# Side-chain requirements of a minibinder against a JAB domain-containing protein

The starting design was a helical minibinder of 66 residues that laid its second and third helices against a JAB domain-containing protein from Pseudomonadota, at a site formed largely by loops.

Target sequence: MKVEFTQPLRARMRQALAKARRREIGGILMAEQVEAGHFRLADFTIDEVTGSAAHFVRSVEHHHRALDRFYEETASDFVRFNYLGEWHSHPNHLPIPSSTDLASMQDLVEGERDIPFAMLLIVRTAWWRRLLLSATLFQRGAPPEPIEIIDGAKGNQT

Starting design: SRLARELMAAIRRALAAAGGDQEARKKLKILLRFFERNVMGSDEIPGYREKVRQGEEELARILRSR

This is the structural model for those sequences.
């Protein structure tokens, strides 16, 4: 599985991280399935995070409204355009999942919701125009696995 | 670059020694991939030695929790 994280979205996320300074922020990820095993991030929400993945300060309605707007804009083509997972920042340590992040995301995909898989993207600012990141796939009934993040988009020279 | 390569080699040895310890294996794979992607794909990372030290601390923590 590979996920495209384009420079415009990276720039927007870097700006949010700069505003948050040392606070953890995060949200949900919305994506396009370009083809089997290849996704392109389309949008993300921004909220403050407490403790672990899926612990957002804003109401569930905030993230649901953003997701509903995304579905409207994409004509409810849920096979192609959908929720992909969650993201948050680790401003003070390596941007890899904590044990709590791993447990929370596994509970999400093993739980009663119809979410058989999800991605966790963890980010940290680095030197000018850079994000350090990790991306992890969680699947119902499987151990989490790291996934590939690519730049993609208009910077591609084929 | 040498410090990150040495750390990645240590993580690979720990993976080989993990056997059926699935909790350790998943954490080791995630840690290894992070350094493979972020060190190998990045020419300049401020605080390079500090990131490697944090990786060494994480590896030690994983091994202690077995």
């Amino acid at each position: 599985m590979k996920v495209e994280f384009t420079q415009p979205l990276r720039a927007r996320m870097r700006q949010a991280l700069a505003k948050a300074r040392r606070r953890e922020i995060g949200g949900i990820l919305m994506a396009e399935q370009v083809e089997a095993g290849h996704f392109r991030l389309a949008d993300f929400t921004i909220d403050e995070v407490t403790g672990s993945a899926a612990h957002f300060v804003r109401s569930v309605e905030h993230h649901h409204r953003a997701l509903d707007r995304f579905y409207e804009e994409t004509a409810s083509d849920f096979v192609r355009f959908n929720y992909l997972g969650e993201w948050h920042s680790h401003p003070n340590h390596l941007p890899i999942p904590s044990s709590t992040d791993l447990a929370s995301m596994q509970d999400l995909v093993e739980g009663e919701r119809d979410i058989p898989f999800a991605m966790l993207l963890i980010v940290r600012t680095a030197w000018w125009r850079r994000l350090l990141l990790s991306a992890t796939l969680f699947q119902r009934g499987a151990p989490p696995e790291p996934i590939e993040i690519i730049d993609g988009a208009k910077g591609n020279q084929t | 670059s040498r410090l990150a390569r040495e750390l990645m080699a240590a993580i690979r040895r720990a993976l080989a020694a993990a056997g059926g310890d699935q909790e350790a294996r998943k954490k080791l794979k995630i840690l290894l991939r992070f350094f493979e992607r972020n060190v190998m794909g990045s020419d300049e990372i401020p605080g390079y030695r500090e990131k490697v030290r944090q990786g060494e601390e994480e590896l030690a923590r994983i091994l202690r929790s077995r």

On the binder's helix 2, Ile30, Phe34 and Phe35 covered a nonpolar target loop running from Leu94 to Pro97, while Asn38 hydrogen-bonded to the backbone of target Leu133. Helix 3 added contacts with target Leu94, Ile96, Trp127 and Leu132. All structures and binding changes described here are computational predictions, not experimental observations. Each variant was made from the running best and compared with it.

## Helix 3 and the charged flank of helix 2

With K51I, on helix 3, predicted affinity rose sharply. Lysine had touched target Leu132, whereas isoleucine reached both Leu94 and Leu132, and binder Arg37 changed its hydrogen-bond partners on the target backbone. A compact hydrocarbon probably suited the two leucines better than a charged side chain did. This variant became the running best.

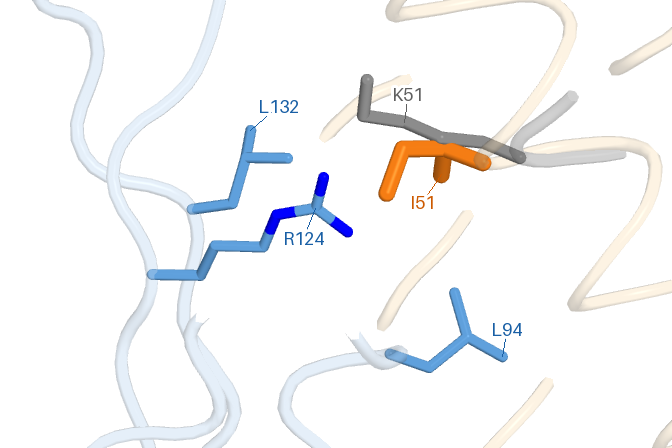
K51I near target Leu94, Arg124 and Leu132, with the old side chain gray, the new one orange and target residues blue. Each close-up shows one of several predicted models, with close polar atoms joined by dashes; the text counts only contacts that most of the models share.

Reversing two charges on helix 2, R33E and R37E, left predicted affinity about the same. Arg33 had rested against target Pro146, and Arg37 had hydrogen-bonded to the backbone of target Leu133 and Ile147. Neither glutamate found a lasting partner, but the binder also adopted a different pose, so the result said little about the arginines' value in the original one. The mutations were not kept.

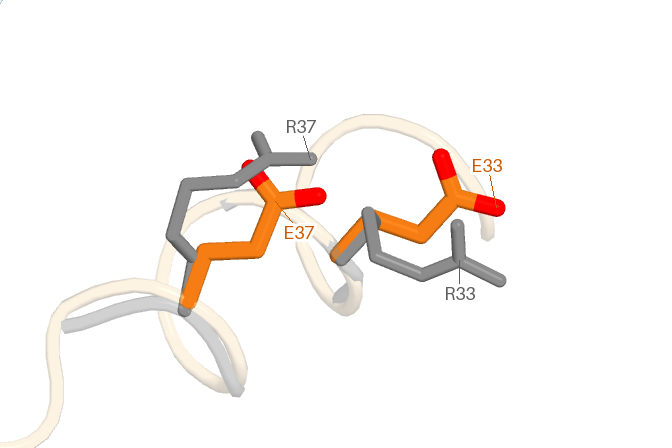
R33E and R37E, with the earlier binder superimposed on the new pose.

## The nonpolar centre

I30V, on helix 2, gave a poorer predicted binder. Valine retained isoleucine's contacts with target Ile96 and Pro97 but, being one carbon smaller, no longer reached Thr136. It probably left this shallow site incompletely filled.

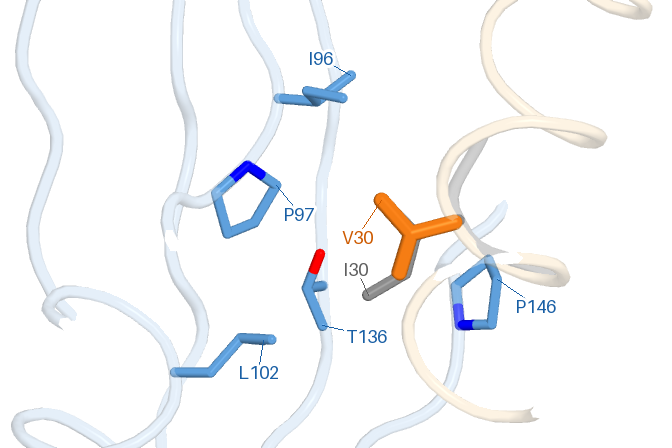
I30V among target Ile96, Pro97 and Thr136.

A variant combining I30L with the loop mutation I45T ranked worse. Leucine met target Thr136 and Pro146 but abandoned Ile96 and Pro97, while Thr45 touched target Trp127 as isoleucine had. The altered branching at position 30 seemed the likelier cause, although the two effects were not separated.

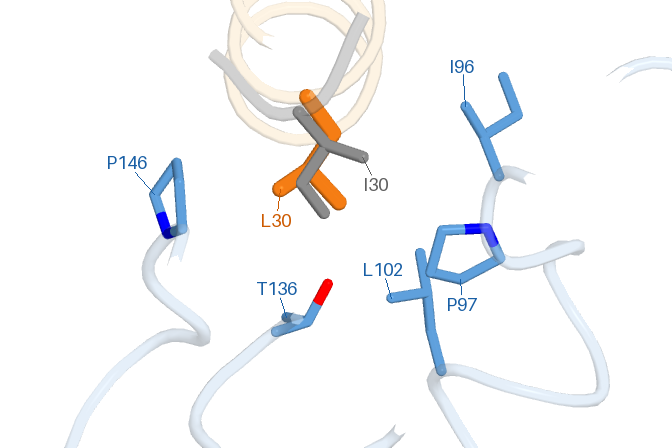
I30L among target Ile96, Pro97, Thr136 and Pro146.

Predicted affinity fell with I51Y. Tyrosine preserved the contacts with target Leu94 and Leu132 and added Arg124 and Trp127, so touching more of the target was no guarantee of improvement. Its bulky ring and polar hydroxyl may have fitted the leucines less comfortably than isoleucine did.

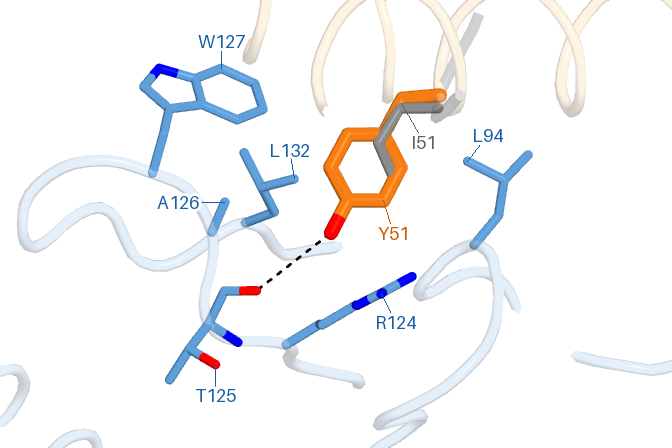
I51Y beside target Leu94, Arg124, Trp127 and Leu132.

Together, I30V and F34Q produced a far poorer predicted binder, which could not be placed reliably on the target. Phe34, on helix 2, had lain against target Leu94, Pro95, Ile96, Leu132 and Leu133. Since I30V alone had cost less, the further loss probably came from putting a polar amide where an aromatic ring had bridged loop and strand.

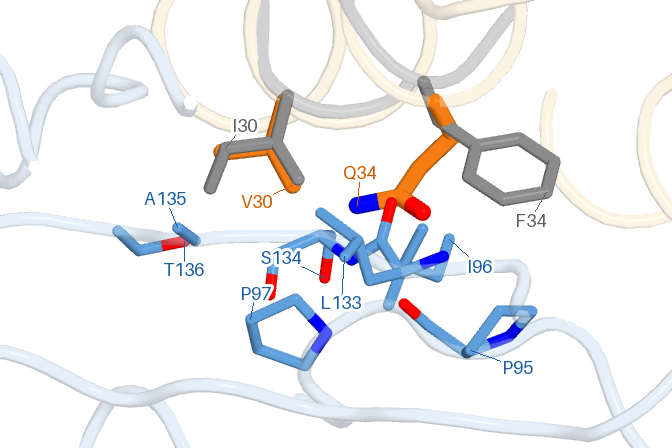
F34Q and I30V superimposed on the earlier pose, near target Pro95, Ile96, Pro97 and Leu133.

## The strand edge around target Leu133

Pairing L31V with R37F, both on helix 2, made little difference to predicted affinity. Leu31 had only grazed target Leu94 and Ile96, and valine settled against Ile96. Phe37 exchanged arginine's hydrogen bonds for contact with target Ile147 and Glu148, while binder Asn38 bonded to the backbone of target Leu133, perhaps in compensation.

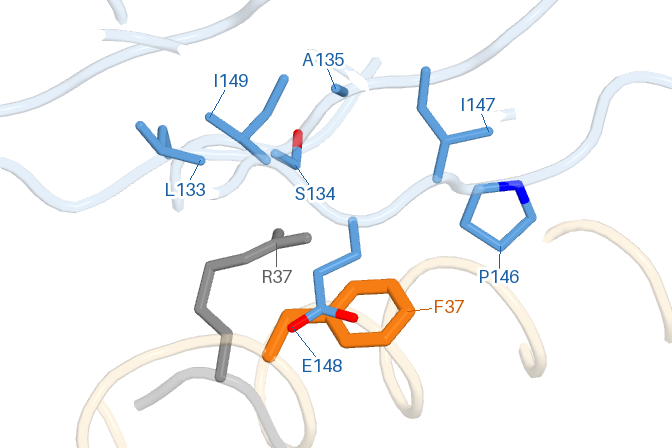
R37F beside target Leu133, Ile147 and Glu148.

The variant carrying R37M and Q54N ranked level with the running best. Methionine lay along target Leu133, Glu148 and Ile149 without arginine's hydrogen bonds. On helix 3, the shorter Asn54 still touched target Leu94 but lost glutamine's bond to its backbone. New hydrogen bonds from binder Asn38 and Val39 may have offset these losses. Neither this pair nor the preceding one was carried forward.

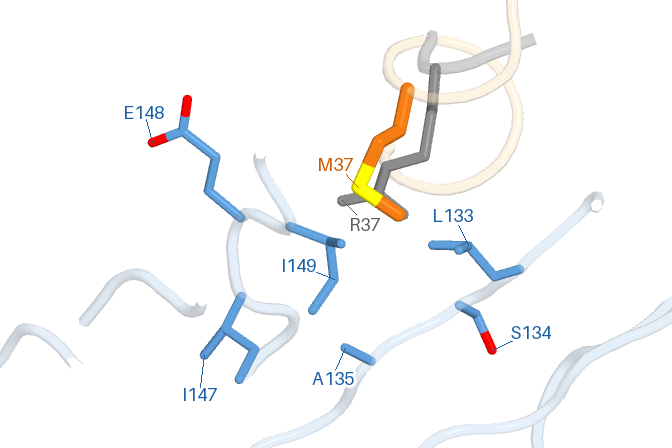
R37M beside target Leu133, Glu148 and Ile149.

## Positions bordering target Leu94

L31D was expected to be a much weaker binder, and no dependable binding arrangement emerged. Leucine's marginal contact with the target could hardly explain so large a loss. Because valine had been tolerated, the position probably needed a nonpolar residue, with aspartate burying a charge between the binder's helices or beside the target loop.

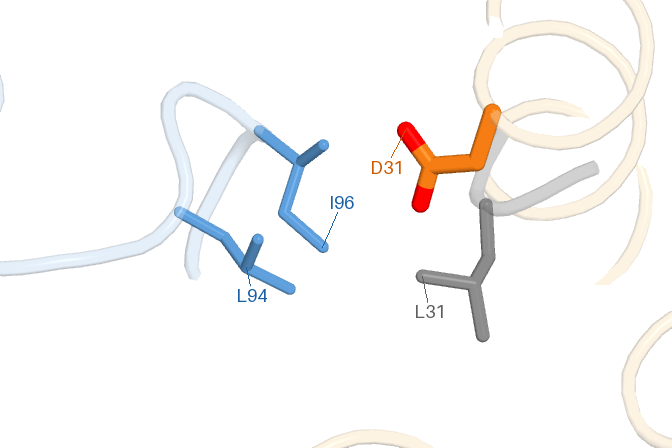
L31D superimposed on the earlier pose, near target Leu94 and Ile96.

G55R, on helix 3, lowered predicted affinity greatly and left the binder's placement uncertain. Glycine had only brushed target Leu94. Its lack of a side chain may have permitted a close approach, within the binder or to the target, that the long, charged arginine obstructed.

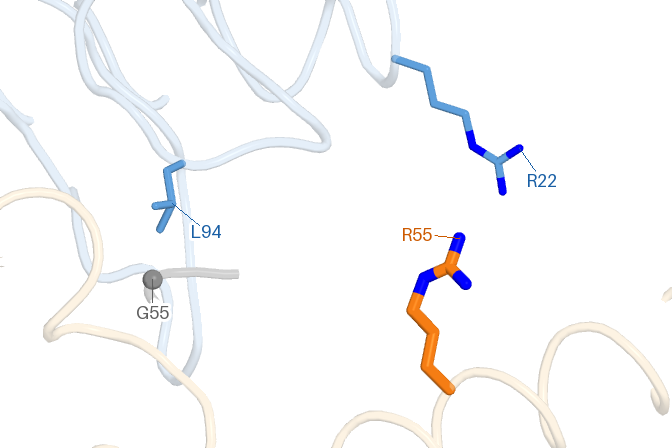
G55R superimposed on the earlier pose, near target Arg22 and Leu94.

## Helix 2 along the target's Pro144–Ile149 segment

I30F ranked far worse than the running best. The ring kept contact with target Thr136 but lay toward Glu145 and Pro146 instead of Ile96 and Pro97. Binder Lys29 lost its salt bridge to target Glu145, and binder Lys27 its contact with target Leu102. Together with the valine and leucine variants, this suggested that the site required isoleucine's shape as well as its nonpolar character.

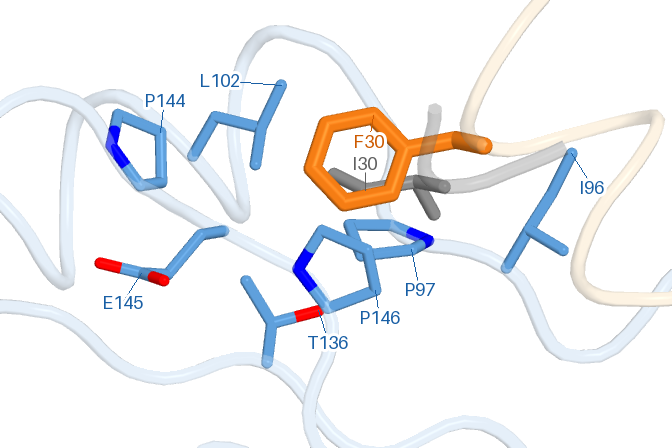
I30F among target Ile96, Pro97, Thr136, Glu145 and Pro146.

Predicted affinity was essentially unchanged by K29R. Arginine stayed against target Pro146 but did not reproduce lysine's salt bridge with Glu145. That ion pair may have contributed little, as is common where water competes for both charges. Lysine was retained.

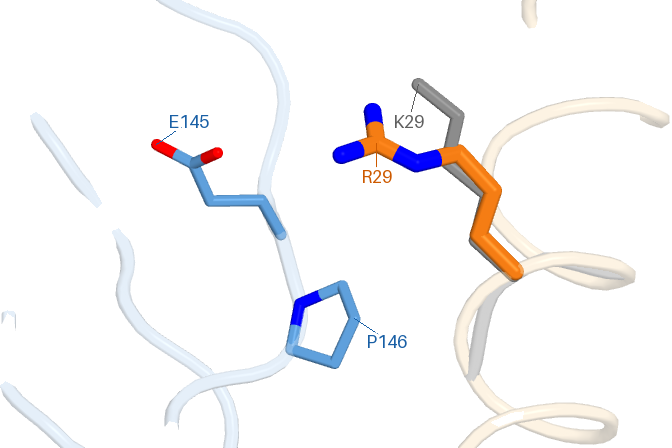
K29R beside target Glu145 and Pro146.

R37F on its own gave a comparable predicted binder and was not adopted. Phenylalanine again met target Ile147 and Glu148, and binder Asn38 again took over the bond to the backbone of target Leu133. Arginine's hydrogen bonds thus appeared replaceable, and L31V had probably been close to neutral in the earlier pair.

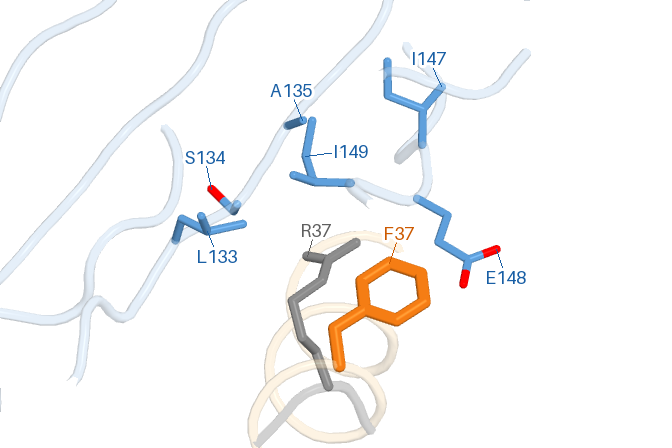
R37F near target Leu133, Ile147, Glu148 and Ile149.

With K26S, predicted affinity was higher. Lysine had simply leaned on target Pro144, whereas serine held that contact and added a hydrogen bond to the proline's backbone. Either the new bond or the removal of a long, charged side chain could have been responsible. The mutation joined K51I in the running best.

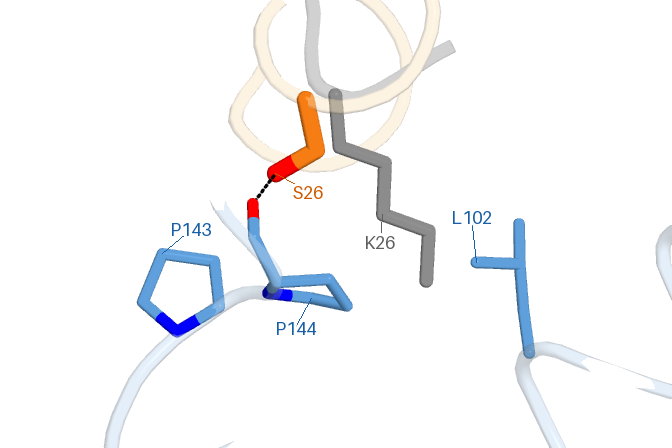
K26S near target Leu102, Pro143 and Pro144.

## The target's Trp127 loop

I45D in the binder's loop, together with G47E near the start of helix 3, gave a better predicted binder. Ile45, by then touching target Trp128, gave way to an aspartate with no persistent partner. Where glycine had scarcely reached target Trp127, Glu47 lay against Ala126 and Trp127 and hydrogen-bonded to the latter's backbone, although binder Ile51 lost contact with target Leu132. The added contact at position 47 was a plausible cause, but neither mutation was tested alone. Both entered the running best.

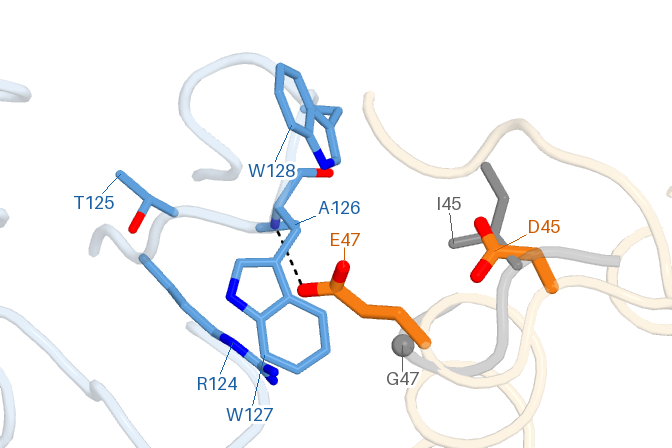
G47E and I45D beside target Ala126, Trp127 and Trp128.

E47L ranked about the same as this new running best. Leucine covered target Ala126 and Trp127 without the hydrogen bond, suggesting that contact with the loop mattered more than charge. Glutamate stayed in place.

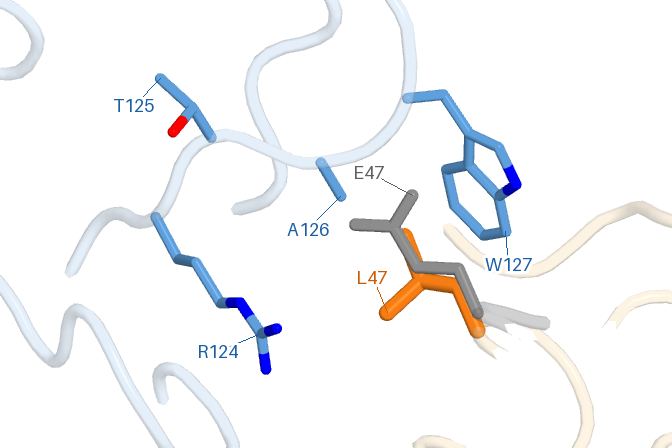
E47L beside target Ala126 and Trp127.

## The contact at target Pro144

S26A left predicted affinity roughly where it was. Alanine lost serine's hydrogen bond and only skimmed target Pro144, and the salt bridge from binder Lys29 to target Glu145 also disappeared. The earlier gain at position 26 therefore probably owed more to removing lysine than to serine's hydroxyl.

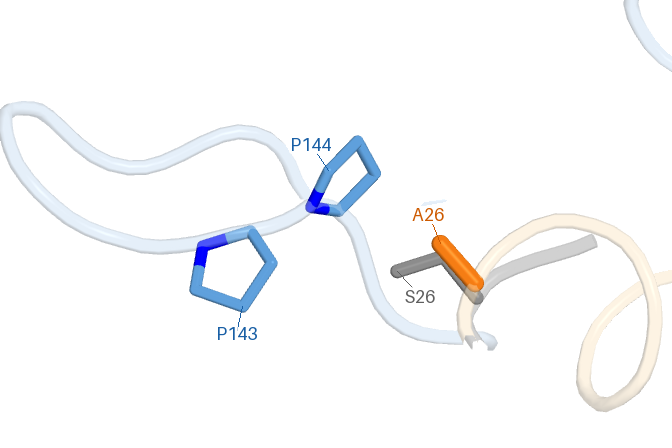
S26A beside target Pro143 and Pro144.

The S26V variant was expected to be neither a stronger nor a weaker binder. Valine rested on target Pro144 without a hydrogen bond, consistent with a position that accepted various small, uncharged residues. Serine was kept.

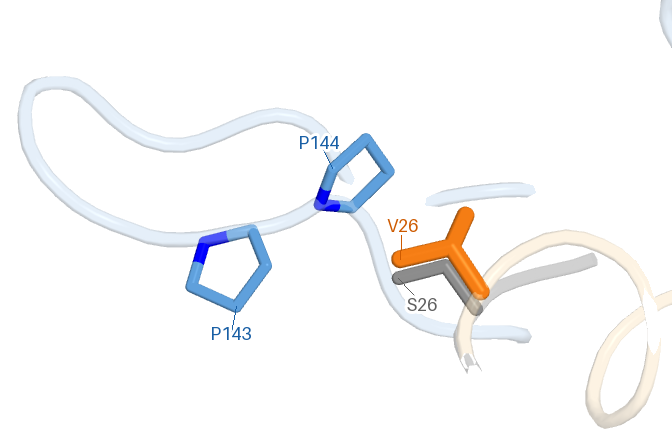
S26V beside target Pro143 and Pro144.

## The interface as a whole

The best design overall carried K26S, I45D, G47E and K51I. It was a far better predicted binder than the starting design, and its interface was modelled with confidence.

Final design: SRLARELMAAIRRALAAAGGDQEARSKLKILLRFFERNVMGSDEDPEYREIVRQGEEELARILRSR

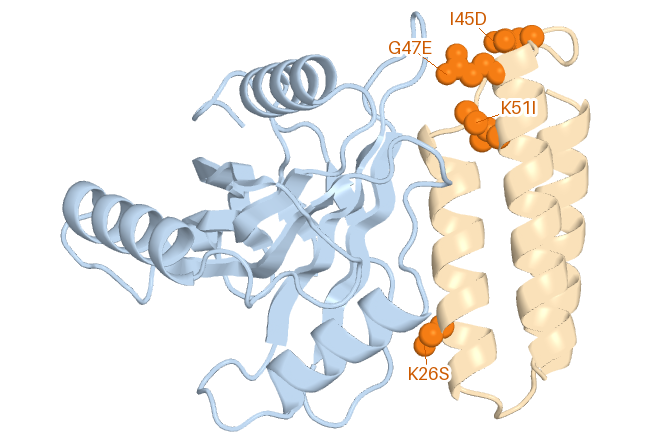
The final complex, with the target pale blue, the binder pale orange and the side chains that differ from the start shown as orange spheres.

The predictions favored a closely fitted nonpolar centre, with binder Phe34 spanning the target's Leu94 loop and Leu132–Leu133 strand, and binder Ile30 joining target Ile96, Pro97 and Thr136. At binder position 51 they preferred isoleucine to lysine or tyrosine, although it was not among the final design's main contacts. Toward the edges, they favored a small, uncharged residue at binder position 26, and Asp45 together with a side chain at 47, glutamate or leucine, able to reach target Ala126 and Trp127. Binder positions 29, 37 and 54 tolerated the replacements tried, even when hydrogen bonds or a salt bridge were lost.

They disfavored resizing or reshaping the binder's Ile30, making position 34 polar, and introducing charge at Leu31 or a large charged residue at Gly55. Those last two positions hardly met the target, yet mutations there caused some of the largest falls in predicted affinity.